Tuning a helical minibinder against a cyanobacterial nuclease domain

A tryptophan sits on a beta strand of this target, with an isoleucine and a valine for neighbors and charged loops and helices around it. The target is a protein from Cyanophyceae containing a Phage-Barnase-EndoU-ColicinE5/D-RelE like nuclease 2 domain, and the sequence here may be just one domain of it. The binder is a 73-residue miniprotein that meets it with two helices. Nothing here has been measured: the structures and the binding outcomes are all computed predictions.

Target sequence: MTTAATFYCPHLNANITLSRSRAQHIIEQHPHTWPDFRTEIAATLANPDRIFPSKSDPEAQQFVKWFNTIRTGRYMIVIVVSQNDLDRHWIITAYTMRKLPKHKQYRT

Starting binder: QEEEEEEEEEEEQELMEMQQLLAALLTFLEDLEEQVSSGGASSSTRDLIRFLRRIAERLMKKIERFRRRRRAA

Predicted structure:
């Protein structure tokens, strides 16, 4: 397996890996996200505004941060899965959104 | 009322997000399984495949349950 990038995440106290295949997935599925917003992805993992557990699985987490500079204002969303017994963490995908779902805004 | 319409929109977004996550997991599994087939996959790669398969299976079950609840309602 080939690594495209690694990102330190203080929340996990560990590095998170973006594999080459996942970088290519982001390029294909989410135009202008990788590598264009590499800095924003790093900031989202380093200093997220919010972290949501995936409704589907507790080993998947959604890291979220707002950026005024992404197309006049969008959230960056980075999905991470964690092999916690091995302390290994992987970016599955990343994308941007203008709004978060209402459930994710409820407590704020 | 308006609250019910907003909840239906939220549920549709949640389903779409679960489906997108599943699609991303499955393509990652395909990439890793191809590395195994091409030869010389490490034990750590095989461990990751097993882990992602478990997550994908749980996600498929949650999507199925979510769809059943919506049809019953």
């Amino acid at each position: 397996m080939t690594t495209a990038a690694t990102f330190y995440c203080p929340h996990l106290n560990a590095n998170i890996t973006l594999s080459r295949s996942r970088a290519q997935h982001i390029i294909e599925q989410h135009p202008h996200t990788w590598p264009d917003f590499r800095t924003e992805i790093a900031a989202t993992l380093a200093n997220p505004d919010r972290i949501f557990p995936s409704k589907s699985d507790p080993e998947a987490q959604q890291f979220v941060k707002w950026f005024n500079t992404i197309r006049t204002g969008r959230y960056m969303i980075v999905i991470v899965v964690s092999q916690n017994d091995l302390d290994r963490h992987w970016i599955i995908t990343a994308y941007t959104m203008r709004k978060l779902p209402k459930h994710k805004q409820y407590r704020t | 009322q308006e609250e019910e319409e907003e909840e239906e929109e939220e549920e549709e977004q949640e389903l779409m997000e679960m489906q997108q996550l599943l699609a991303a997991l499955l393509t990652f599994l395909e990439d890793l399984e191809e590395q195994v087939s091409s030869g010389g996959a490490s034990s750590s790669t095989r461990d990751l495949i097993r882990f992602l398969r478990r997550i994908a299976e749980r996600l498929m079950k949650k999507i199925e349950r979510f769809r059943r609840r919506r049809r019953a309602a």

At the start, the binder's first helix runs from the target's K102 and K104, past I92, W90 and R22, to M1. Its second helix lies along target Q83, V81 and the loop from K55 to E59. In each step, a script makes one or two mutations in the parent, the best design so far. All mutations are in the binder.

Step 1. What do S44A and L59I do in the second helix? Prediction: the pair is neutral. Binder residue 44 only grazes target R88, whether serine or alanine, and isoleucine at 59 rests against target S56 just as leucine does. Binder L32 loses its packing with target M1 at no evident cost. The starting design remains the parent.

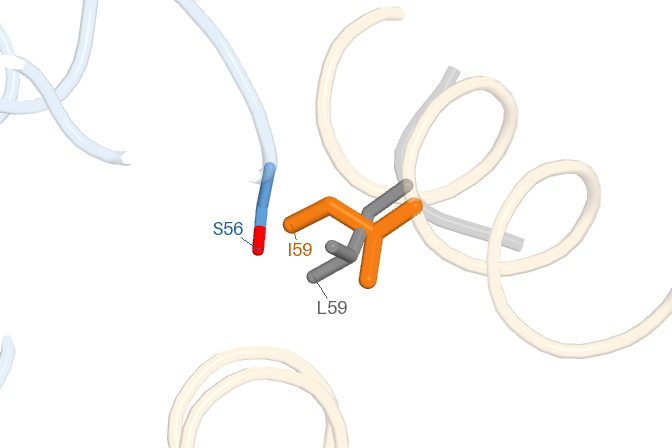
L59I beside target S56, with the old side chain in gray, the new one in orange and target residues in blue. In every panel, a dashed line is a polar contact in that particular model; the text follows the consensus of the predictions, so the two can differ.

Step 2. How does the first helix respond to A24D? Prediction: the mutation is beneficial. The alanine touches target T93 and makes a backbone hydrogen bond to target R22. Aspartate preserves both, adds a hydrogen bond to target H25 and reaches target I92. A short acid plausibly suits this spot, where a histidine can donate a hydrogen bond and an arginine supplies positive charge nearby. Farther off, binder E10 picks up target H103, while binder E6 loses its salt bridge to target K102. A24D is carried forward in the new parent.

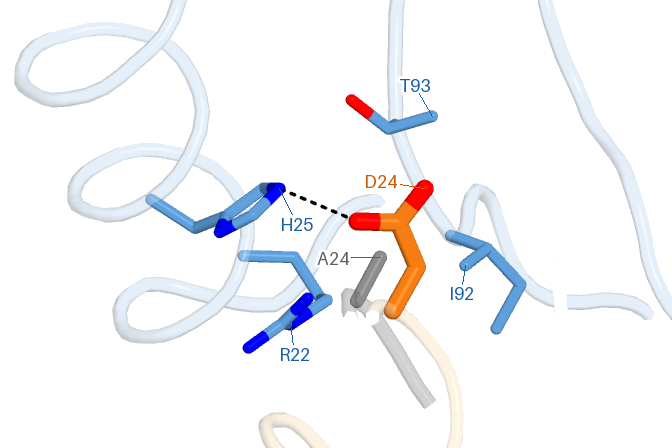
A24D with target R22, H25, I92 and T93.

Step 3. What about L25I together with R54S? Prediction: affinity is about the same. Isoleucine at binder position 25 leans on target I92 as leucine does, so either hydrophobic shape seems to serve. Binder residue 54 has no lasting contact with the target before or after. The parent stays.

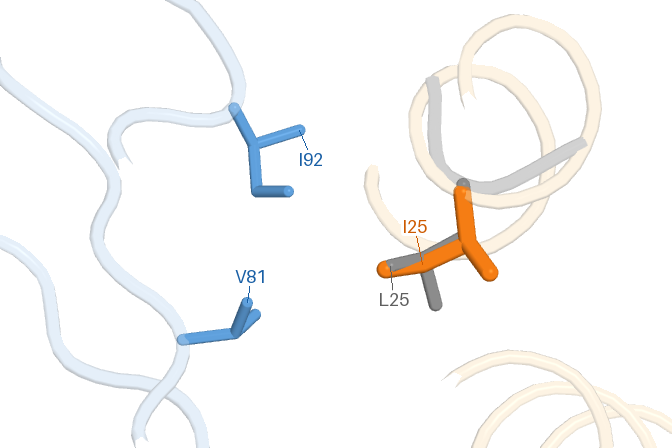
L25I with target V81 and I92.

Step 4. How do F28Y and L48F fare, one in each helix? Prediction: the design is less likely to bind, by the model. In the parent, binder F28 nestles among target R22, W90 and I92. Tyrosine keeps R22 and I92 but loses the tryptophan. At binder position 48, phenylalanine extends leucine's contact with W90 to target V81 and Q83. Binder D24 also slips off target I92, and binder E10 off target H103. The added hydroxyl may sit poorly in a largely nonpolar spot, or the two larger side chains may crowd each other around W90. Neither mutation can be blamed alone, and both are dropped.

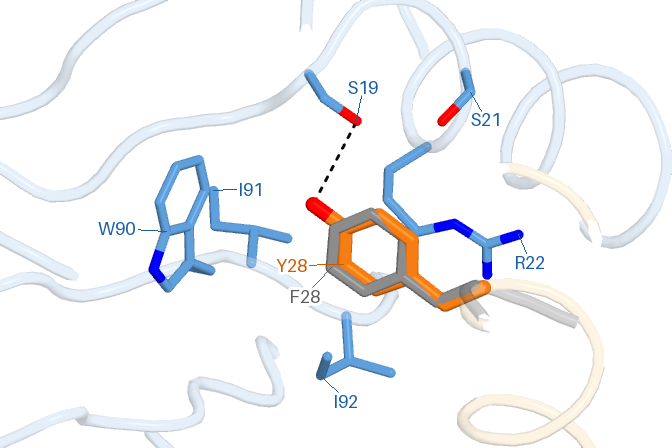
F28Y with target S19, S21, R22, W90, I91 and I92.

Step 5. What happens with F28L and L32M, a helical turn apart? Prediction: the pair is strongly deleterious. The model no longer places the binder with any confidence, so there are no new contacts to read. In the parent, binder F28 lies against target R22, W90 and I92, while binder L32 only brushes target M1. That makes the loss of the flat aromatic ring the likelier cause, though the methionine could contribute. The parent is unchanged.

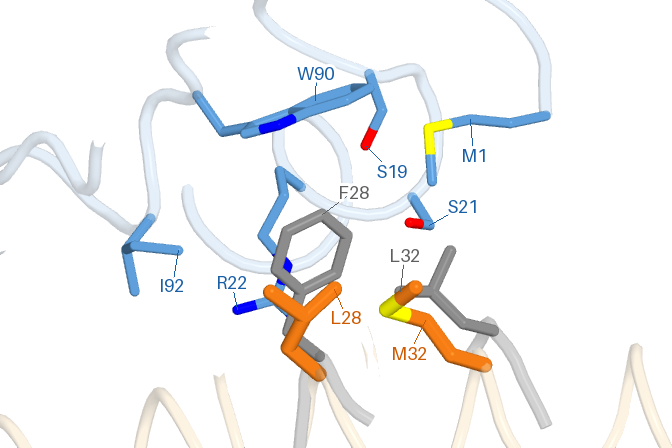
F28L and L32M with target M1, S19, S21, R22, W90 and I92.

Step 6. Where do L32V and R54M leave the design? Prediction: the combination makes no real difference. Valine at binder position 32 sits more firmly against target M1 than leucine does, and binder S44 gains a backbone hydrogen bond to target R88. Methionine at 54 stays clear of the target, like the arginine. Position 32 thus tolerates at least one substitution, which fits the suspicion about F28 without proving it. Neither mutation is kept.

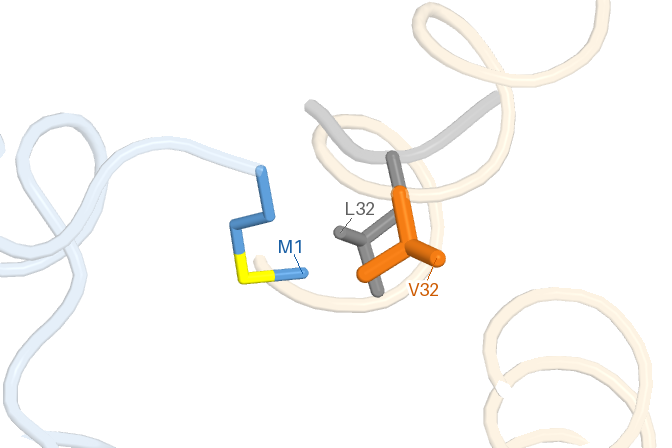
L32V beside target M1.

Step 7. What is the effect of Q35E, late in the first helix? Prediction: it is neutral. Binder Q35 hydrogen-bonds to the backbone of target M1. Glutamate, nearly the same shape, does so too and adds some packing against that residue. A chain end is often mobile, which may be why the extra contact counts for little. The parent keeps Q35.

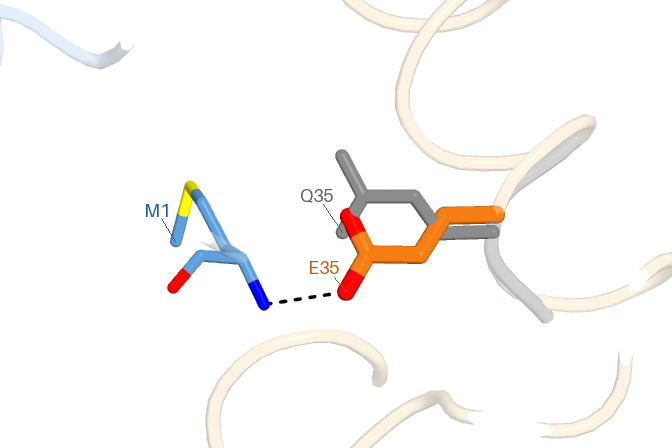
Q35E beside target M1.

Step 8. What follows from L21I and L48I, both swaps of leucine for its isomer? Prediction: affinity is much lower. Binder L21 lightly touches target S54, S56, A60 and I79, whereas isoleucine skims S54, Q62 and I92. Isoleucine at binder position 48 keeps target W90 and adds M1, which binder F28 and T45 now contact as well. Meanwhile binder F51 loses target E59 and V81, and binder I55 loses target D57. Isoleucine branches closer to the backbone than leucine, and that may alter how the helices sit together, drawing the second away from its site. Either mutation could be responsible, and both are discarded.

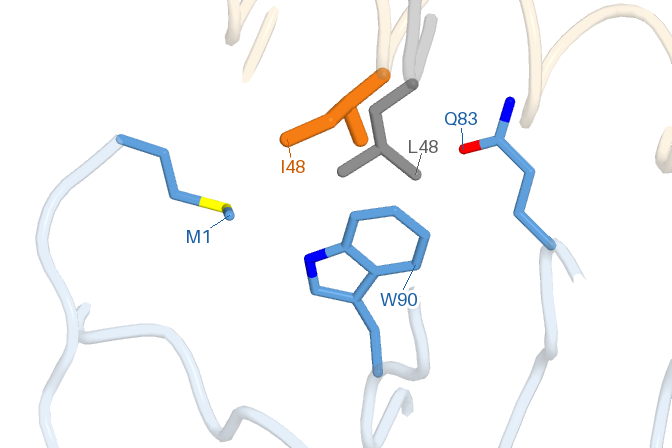
L48I with target M1, Q83 and W90.

Step 9. How does the second helix take D47Q and K62Y? Prediction: the design is more likely to bind, by the model. Binder D47 makes only glancing contact with target Q83, while the longer glutamine hydrogen-bonds to target R88. Binder K62 touches target S56 and hydrogen-bonds to the backbone of target K55. Tyrosine gives up that bond and lies against both residues, perhaps offering a broader surface while removing a positive charge near the target's lysine. Elsewhere, binder E6 regains its salt bridge to target K102, and binder M18 leaves target S56. The credit cannot be divided, and both mutations join A24D in the new parent.

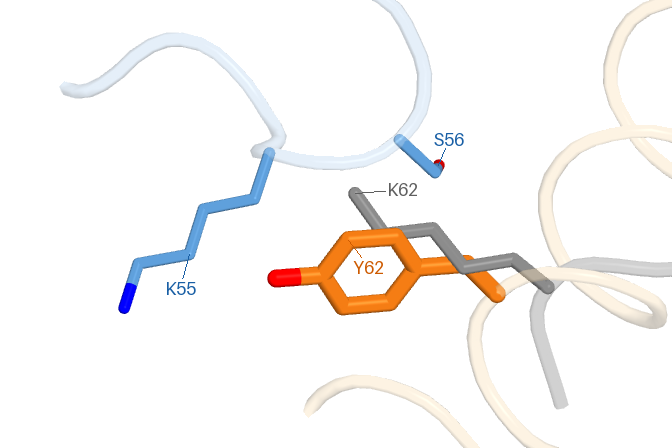
K62Y with target K55 and S56.

Step 10. What does E6I do near the binder's N-terminus? Prediction: affinity is essentially unchanged. The salt bridge from binder E6 to target K102 disappears, and isoleucine finds no stable partner. Binder T27 gains a backbone hydrogen bond to target R22. A charge pair at the edge of an interface competes with water, so this one may be worth little. E6 stays.

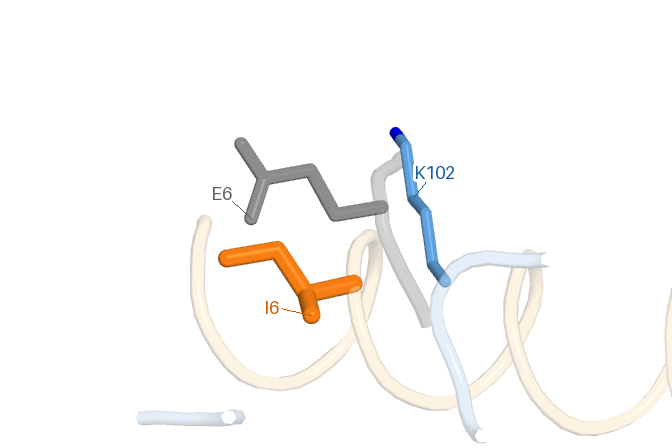
E6I with target K102.

Step 11. And E10Y, one turn along? Prediction: the mutation is neutral. Binder E10 rests against target K102, and tyrosine spreads over K102, H103 and Y106. Neighboring binder residues adjust: E9 takes over the K102 salt bridge from E6, Q13 bonds to the K102 backbone, and E14 touches H103. Binder D24, however, loses its hydrogen bond to target H25. Gains and losses may cancel, and the parent stands.

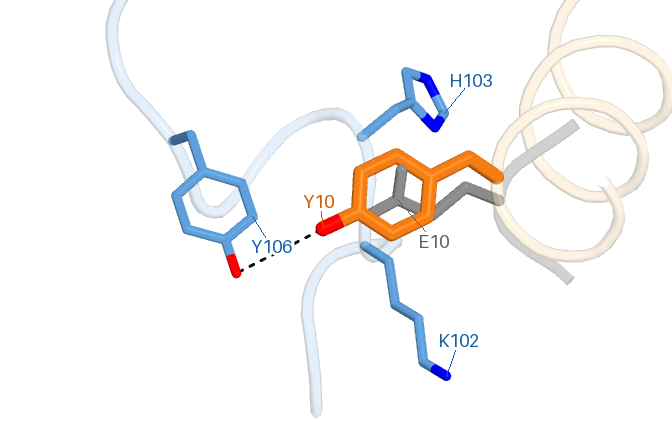
E10Y with target K102, H103 and Y106.

Step 12. What comes of L59T, which puts a polar group in the second helix? Prediction: the design is about as likely to bind as its parent. Threonine preserves leucine's contact with target S56 and adds a hydrogen bond to it. Packing also appears between binder L21 and target A60, binder I55 and target V81, and binder R58 and target D57. The contacts do not explain why this brings no gain. L59 is retained.

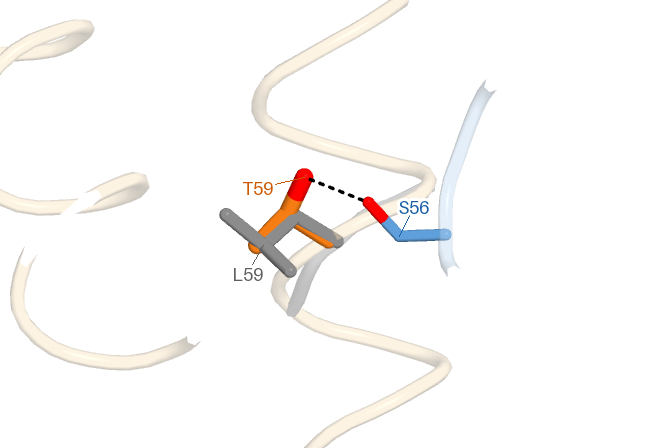
L59T beside target S56.

Step 13. What does I55V, a trim of one carbon, change? Prediction: very little, as the mutation is neutral. Valine at binder position 55 still meets target D57, so the extra carbon appears dispensable. Binder E14 loses packing with target K55, and binder D24 with target I92, without a clear penalty. The parent carries on.

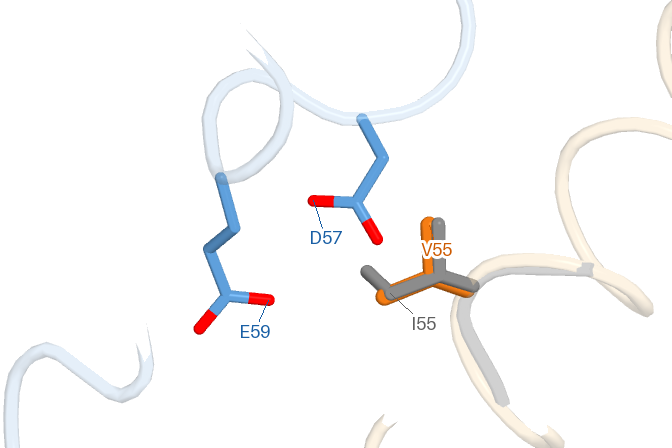
I55V with target D57 and E59.

Step 14. How does Q35E behave now that the parent carries Q47 and Y62? Prediction: it again leaves affinity about where it was. In this background, glutamine and glutamate both simply lie against target M1. The position seems indifferent to the added charge, and Q35 remains.

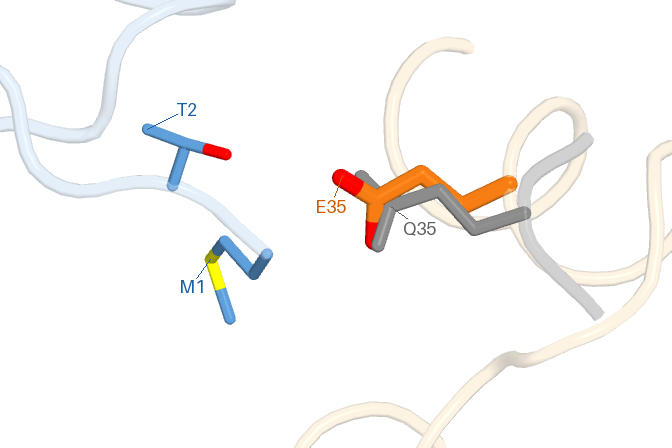
Q35E with target M1 and T2.

Step 15. What is the result of Q13R in the first helix? Prediction: neither a gain nor a loss. Binder Q13 touches target P101, whereas arginine makes no persistent contact, and binder D24 comes away from target I92. The proline contact looks peripheral. The mutation is not adopted.

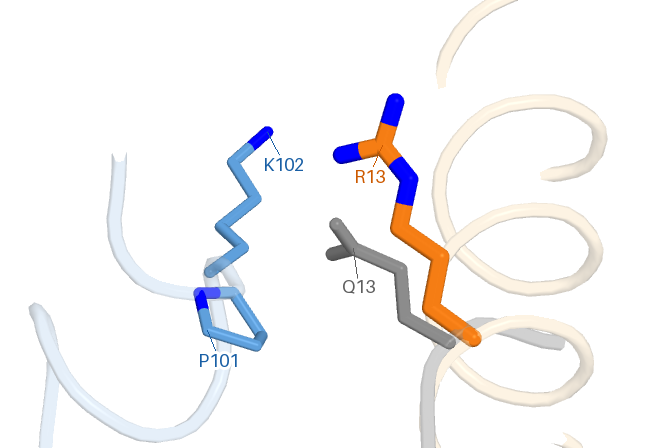
Q13R with target P101 and K102.

Step 16. What do S44E and F66V bring to the second helix? Prediction: together they are neutral. Serine at binder position 44 scarcely reaches target R88, while glutamate forms a salt bridge with it and presses against both R88 and W90. Binder L48 also picks up target M1. Residue 66 stays off the target in either form. The salt bridge may add little, or losing F66 may offset it, and this pairing cannot tell us which. The parent is kept.

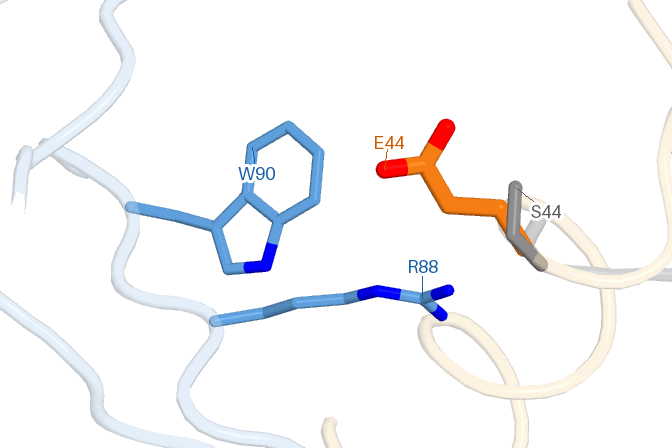
S44E with target R88 and W90.

The best design is the one from step 9, carrying A24D, D47Q and K62Y. Its predicted affinity is much higher than that of the starting design, and its interface is modelled with confidence.

Final binder: QEEEEEEEEEEEQELMEMQQLLADLLTFLEDLEEQVSSGGASSSTRQLIRFLRRIAERLMKYIERFRRRRRAA

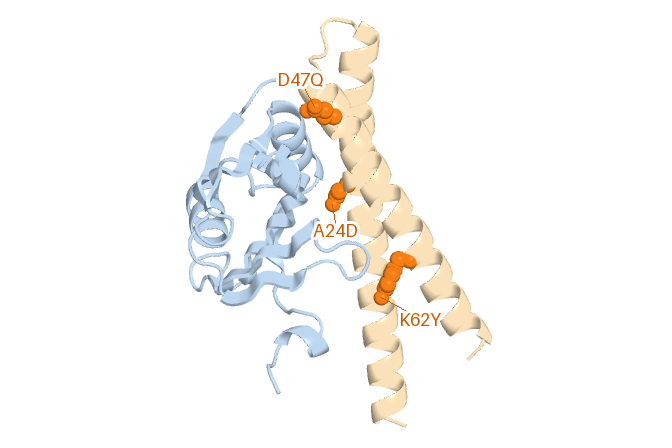
The final complex, with the target in pale blue, the binder in pale orange and the side chains that differ from the start as orange spheres.

So what does this target want from a binder? The predictions favor a hydrophobic center: phenylalanine at binder position 28 against target R22 and I92, leucine at 48 against target W90, and leucine at 21. Every design that alters one of these has lower predicted affinity, although each carries a second mutation. Binder F51, never mutated, covers target E59, V81, S82 and Q83.

Around that center, the predictions favor aspartate at binder position 24, beside target H25, which is the only gain traced to a single mutation. They also favor glutamine at 47 for target R88, together with tyrosine at 62 for target K55 and S56. Binder T27 and D31 supply polar partners for target R22, and binder R58 pairs with target D57 and E59, though none of these three is tested.

Binder positions 6, 10, 13, 35, 44 and 59 accept the substitutions tried without a predicted gain, even when contacts are added, and 25 and 55 accept a similar hydrophobic residue. What the predictions advise against is reshaping the center, even with swaps that look as mild as phenylalanine to tyrosine or leucine to isoleucine.